User: The target is a putative PAS/PAC sensor protein from Synechococcales.

Target sequence: MADLDSEKVTIDQLRGTALPFLRADQEGIVVEINEAFQQVYGWLPDDILGRSLGLILPTFFKDAHHLGFSRFRITEGVGSEVLNHPLKLKTVCKDLREVESEHFIVAEREGSTWSFAATLTPLE

Starting nanobody, numbered sequentially along the chain: QVQLQESGGGLVQAGGSLRLSCTTSGFTSSIRQFSWFRQAPGEEREFVGAISRSGAYTDYADSVKGRFTISRDNAKNTFYLQMNSLKTEDTAVYYCAAGDSALLRPERLLDYWGQGTQVTVSS

Expert: All structures and outcomes here are computed predictions, with no experimental test behind them.

User: Does the binder replacement Ser101Asp make the association with the target less stable?

Expert: Yes, the predicted association is less stable, so the starting design stays. Ser101, in CDR3, rests against the target's Pro86 and hydrogen-bonds to its Glu102. The aspartate variant cannot be placed reliably, but a negative charge beside that glutamate would plausibly be repelled.

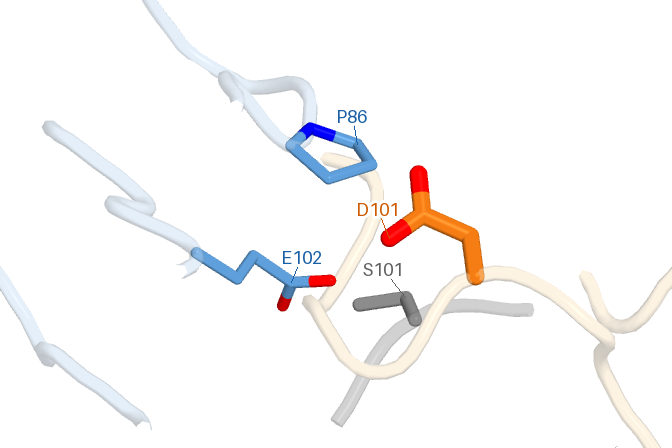
Ser101Asp overlaid on the earlier pose, with the old side chain gray, the new one orange, and target residues Pro86 and Glu102 blue. Dashes in these pictures mark polar contacts in a single prediction; a bond that most other predictions lack is treated as absent in the text.

User: Would you expect Tyr57Phe to destabilise the complex?

Expert: No, the complex is predicted to be stabilised, and Phe57 is carried forward. In CDR2, tyrosine contacts the target's Ala18, Leu19 and Pro20. Phenylalanine keeps the latter two and trades Ala18 for Thr121 and Pro122. Losing the hydroxyl may let the ring settle better on this largely nonpolar patch.

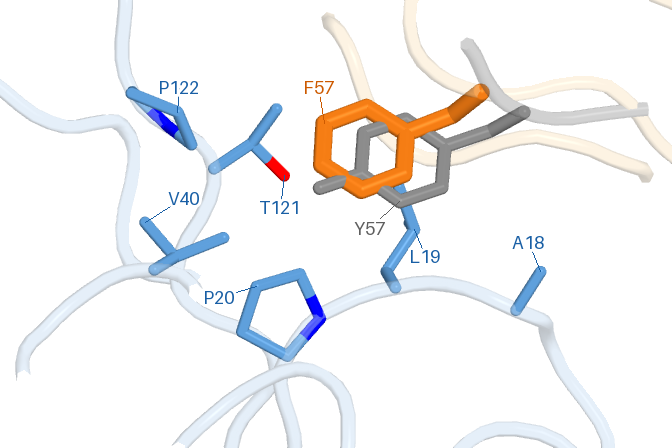
Tyr57Phe with target residues Ala18, Leu19, Pro20, Val40, Thr121 and Pro122.

User: Is Ser52Ile harmful or helpful to the complex?

Expert: Helpful, by prediction, so it joins Phe57. This CDR2 serine has no consistent target contact, whereas isoleucine reaches the target's Leu19 and Thr121, probably extending the hydrophobic contact area. The binder's Phe57 also gains target Ala36 and Val40, and its Asp59 gains a hydrogen bond to the target's Ala18 backbone, although its Arg108 loses one to the target's Asn84 backbone.

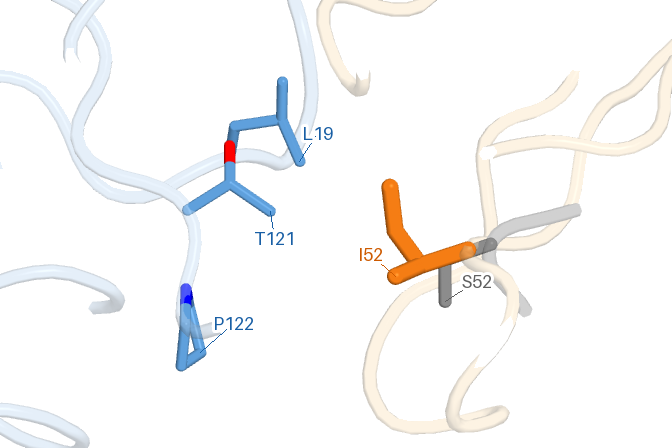
Ser52Ile with target residues Leu19, Thr121 and Pro122.

User: If Ala102Asn were made, would binding suffer?

Expert: Yes, predicted binding suffers, so alanine stays. Both residues at this CDR3 position touch the target's Glu102 and Thr121 and make a backbone hydrogen bond to Glu102. Asparagine adds a hydrogen bond to Thr121, but the binder's Ile52 loses target Leu19 and Thr121, and its Phe57 loses target Ala36. The extra bond seems not to repay the disturbed packing.

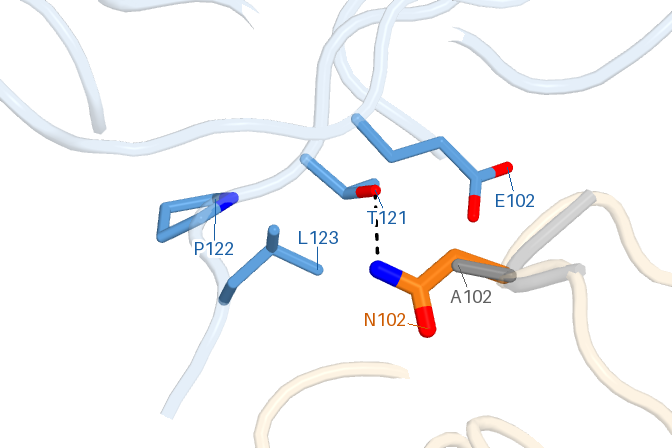
Ala102Asn with target residues Glu102, Thr121, Pro122 and Leu123.

User: Is Phe57Asp an upgrade over the best design so far?

Expert: No, it is a large predicted downgrade and is dropped. The binder's ring lies against the target's Leu19, Pro20, Ala36, Val40 and Pro122. No dependable arrangement emerges with aspartate, whose short, charged side chain is presumably a poor match for that nonpolar surface.

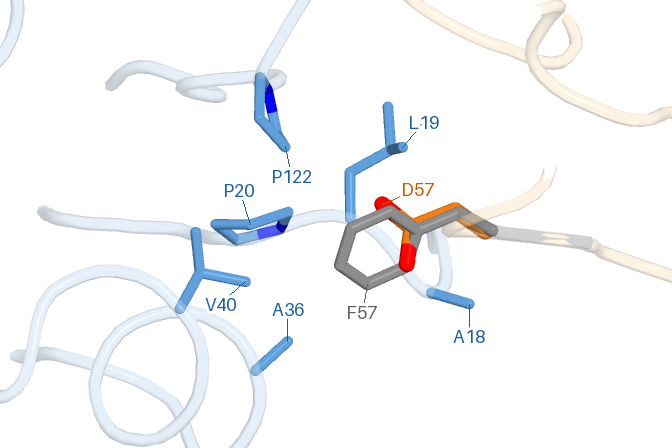
Phe57Asp overlaid on the earlier pose, with target residues Leu19, Pro20, Ala36, Val40 and Pro122.

User: Does Asp59Phe make the association less stable?

Expert: Yes, the computed association is far less stable, so aspartate remains. Asp59, in CDR2, touches the target's Thr17 and Ala18 and hydrogen-bonds to the Ala18 backbone. The variant's placement is uncertain, but a phenyl ring cannot supply that bond and may be too bulky beside this loop.

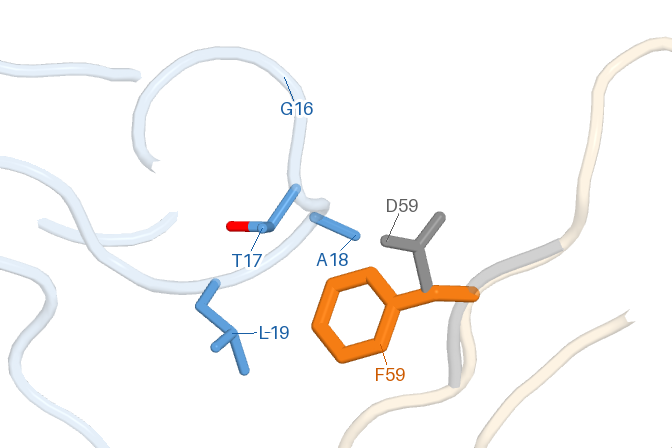
Asp59Phe overlaid on the earlier pose, with target residues Gly16, Thr17, Ala18 and Leu19.

User: Would you expect Leu104Trp to destabilise the complex?

Expert: Yes, destabilisation is expected, and leucine is kept. Either side chain at this CDR3 position contacts the target's Leu19. With tryptophan, the binder's Pro106 gains target Gln13, but its Ile52 loses Leu19 and its Asp59 loses both packing and hydrogen bonding with target Ala18. The larger ring may nudge CDR2 away from the loop.

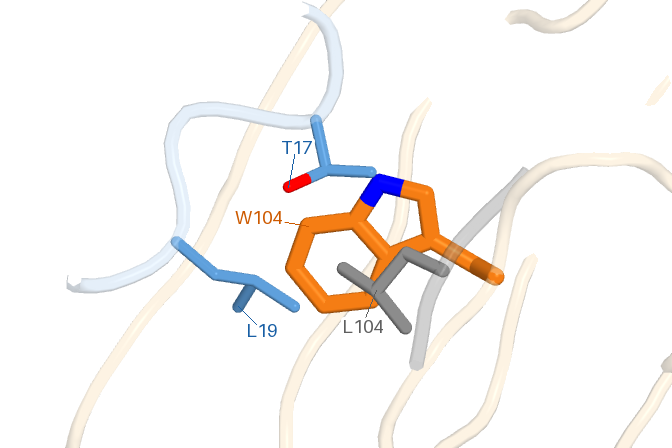
Leu104Trp with target residues Thr17 and Leu19.

User: Is the next step, Ser54Tyr, harmful or helpful?

Expert: Harmful in the predictions, so serine stays. This CDR2 serine sits against the target's terminal Glu124, while tyrosine only grazes the target's Pro122 and Leu123. The ring apparently finds no snug place at this edge of the site.

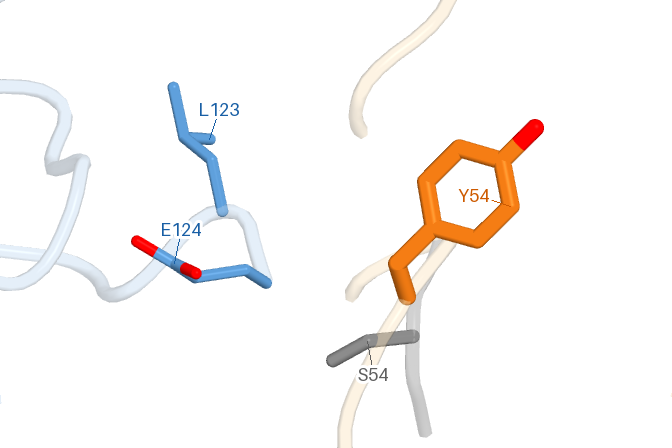
Ser54Tyr with target residues Leu123 and Glu124.

User: If Ser101Val were made, would binding suffer?

Expert: Yes, modelled binding suffers greatly, and the replacement is discarded. Serine contacts the target's Pro86 and hydrogen-bonds to its Glu102, while valine's contacts cannot be assigned with confidence. Both valine and aspartate lack serine's hydroxyl, which suggests that this spot needs a small hydrogen-bond donor.

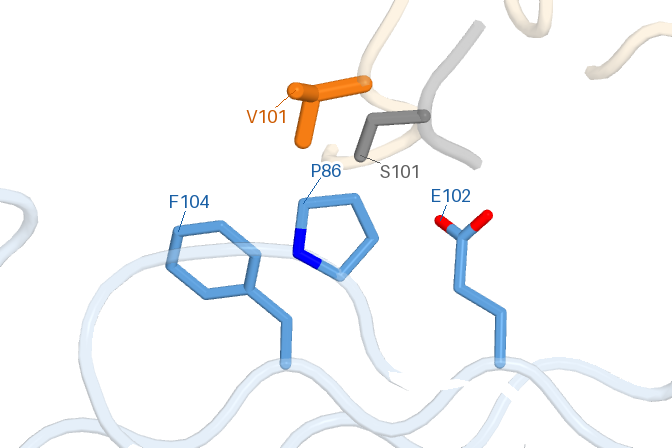
Ser101Val with target residues Pro86, Glu102 and Phe104.

User: Is Asp100Arg an upgrade over the best design so far?

Expert: Yes, it is a predicted upgrade, carried forward with Ile52 and Phe57. Old and new residues at this CDR3 position only brush the target's Glu102, so contacts do not explain the gain. A positive charge in place of a negative one near that glutamate might help at a distance.

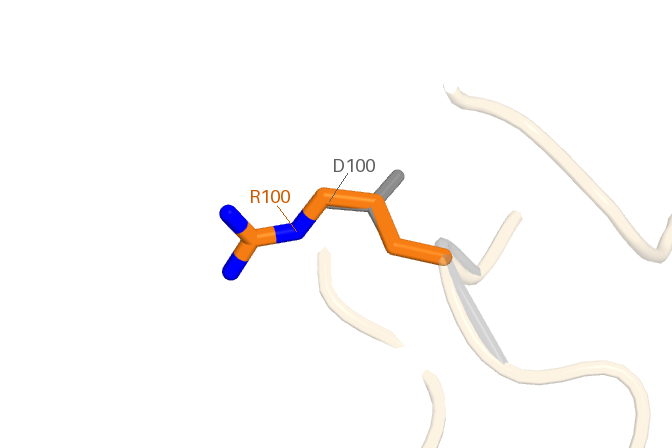
Asp100Arg, with no target residue near enough to be drawn.

User: Does Leu103Tyr make the association less stable?

Expert: Yes, it is predicted to be much less stable, so leucine remains. Leu103, in CDR3, nestles among the target's Val9, Leu14, Phe104 and Thr119, with a backbone hydrogen bond to its Glu102. Tyrosine keeps all these and adds target Thr17 and Leu19, but the binder's Asp59 loses its hold on target Thr17 and Ala18, hydrogen bond included. The longer, more polar side chain may overfill the pocket at Asp59's expense.

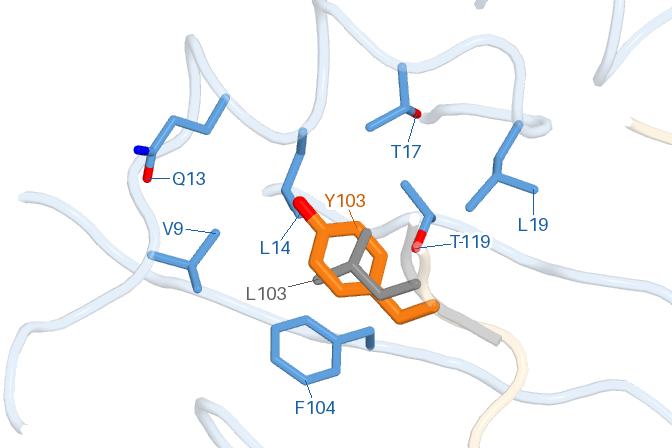
Leu103Tyr with target residues Val9, Leu14, Thr17, Leu19, Phe104 and Thr119.

User: Would you expect Leu109Asp to destabilise the complex?

Expert: Yes, severe destabilisation is expected, so it is not kept. Leu109, in CDR3, leans on the target's Phe104. The variant has no trustworthy placement, probably because a carboxylate is a poor substitute for a hydrophobic side chain against that ring.

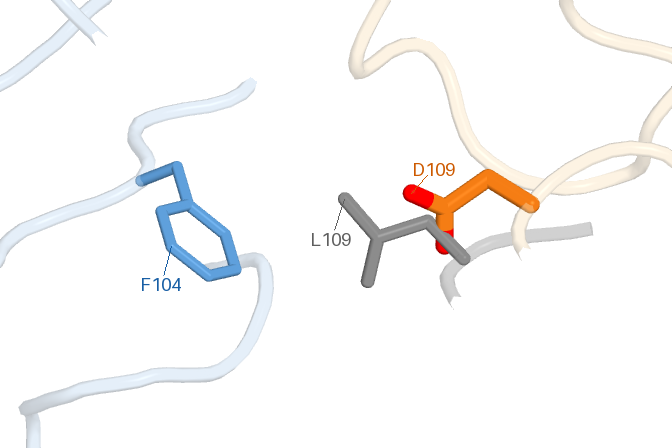
Leu109Asp overlaid on the earlier pose, with target residue Phe104.

User: Is Ala102Ser harmful or helpful to the complex?

Expert: It is predicted to be harmful, and alanine stays. Serine keeps the backbone hydrogen bond to the target's Glu102 and the contact with its Thr121, but no longer packs against Glu102. The binder's Ile52 loses target Leu19, and its Asp59 loses target Thr17 and the bond to Ala18. As with asparagine, added size or polarity here seems to unsettle CDR2.

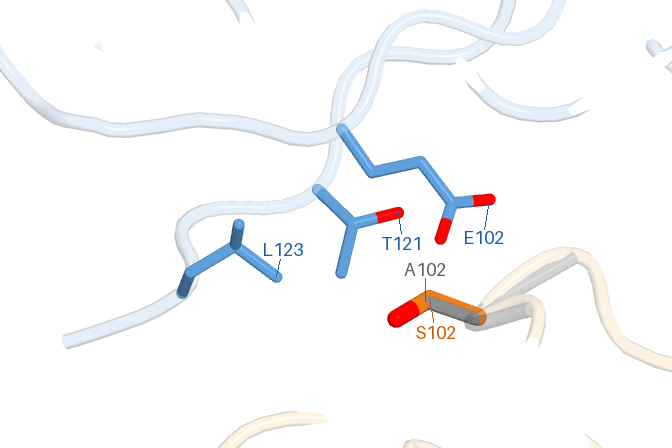
Ala102Ser with target residues Glu102, Thr121 and Leu123.

User: If the next step were Leu109Ile, would binding suffer?

Expert: No, predicted binding holds about steady, and the best design so far keeps leucine. Both isomers contact the target's Phe104, and with isoleucine the binder's Arg105 settles against target Gly16. Set beside the aspartate result, this suggests that hydrophobic character matters more here than exact shape.

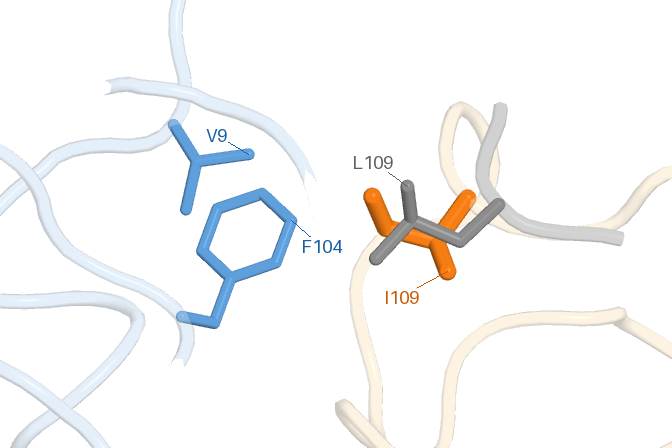
Leu109Ile with target residues Val9 and Phe104.

User: Is Arg105Leu an upgrade over the best design so far?

Expert: No, it is a large computed downgrade, so arginine stays. Arg105, in CDR3, only skims the target's Gly16 and Thr17, and the leucine variant cannot be positioned reliably. Such light contacts do not account for the loss. Arginine might support the loop's shape or contribute a useful charge.

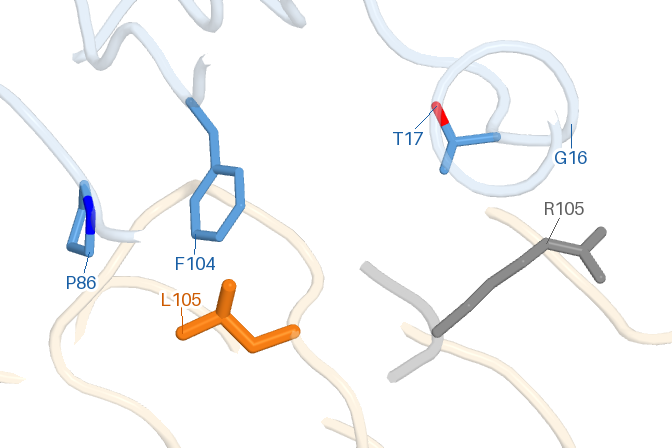
Arg105Leu overlaid on the earlier pose, with target residues Gly16, Thr17, Pro86 and Phe104.

User: Which design is best overall?

Expert: Ser52Ile + Tyr57Phe + Asp100Arg, which ranks far above the start in predicted binding and has a confidently modelled interface.

Its sequence: QVQLQESGGGLVQAGGSLRLSCTTSGFTSSIRQFSWFRQAPGEEREFVGAIIRSGAFTDYADSVKGRFTISRDNAKNTFYLQMNSLKTEDTAVYYCAAGRSALLRPERLLDYWGQGTQVTVSS

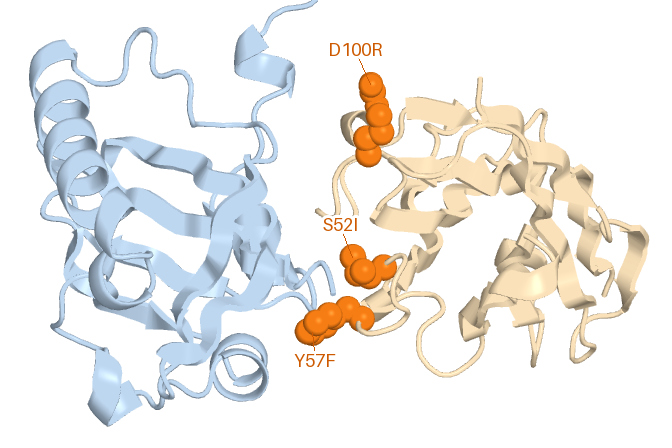
The whole final complex, with the target pale blue, the binder pale orange, and side chains that differ from the start as orange spheres.

User: What does this target want from a binder?

Expert: The predictions favor two hydrophobic patches supported by well-placed hydrogen bonds. In one, the binder's Ile52, Phe57 and Leu104 gather around the target's Leu19, with Phe57 also covering target Pro20, Val40 and Pro122. In the other, the binder's Leu103, Pro106 and a leucine or isoleucine at 109 meet the surface formed by target Val9, Leu14 and Phe104.

Beside the target's Glu102, they favor small binder residues: serine at 101 for its hydroxyl and alanine at 102. The binder's Asp59 holds the target's Ala18 backbone, and arginine is preferred at binder positions 100 and 105 despite little direct contact.

In the binder, the predictions argue against aspartate at 57, 101 or 109, valine at 101, leucine at 105, polar side chains at 102, and bulky aromatics at 54, 59, 103 or 104. They also disfavor winning a new contact at the cost of those made by Ile52 and Asp59.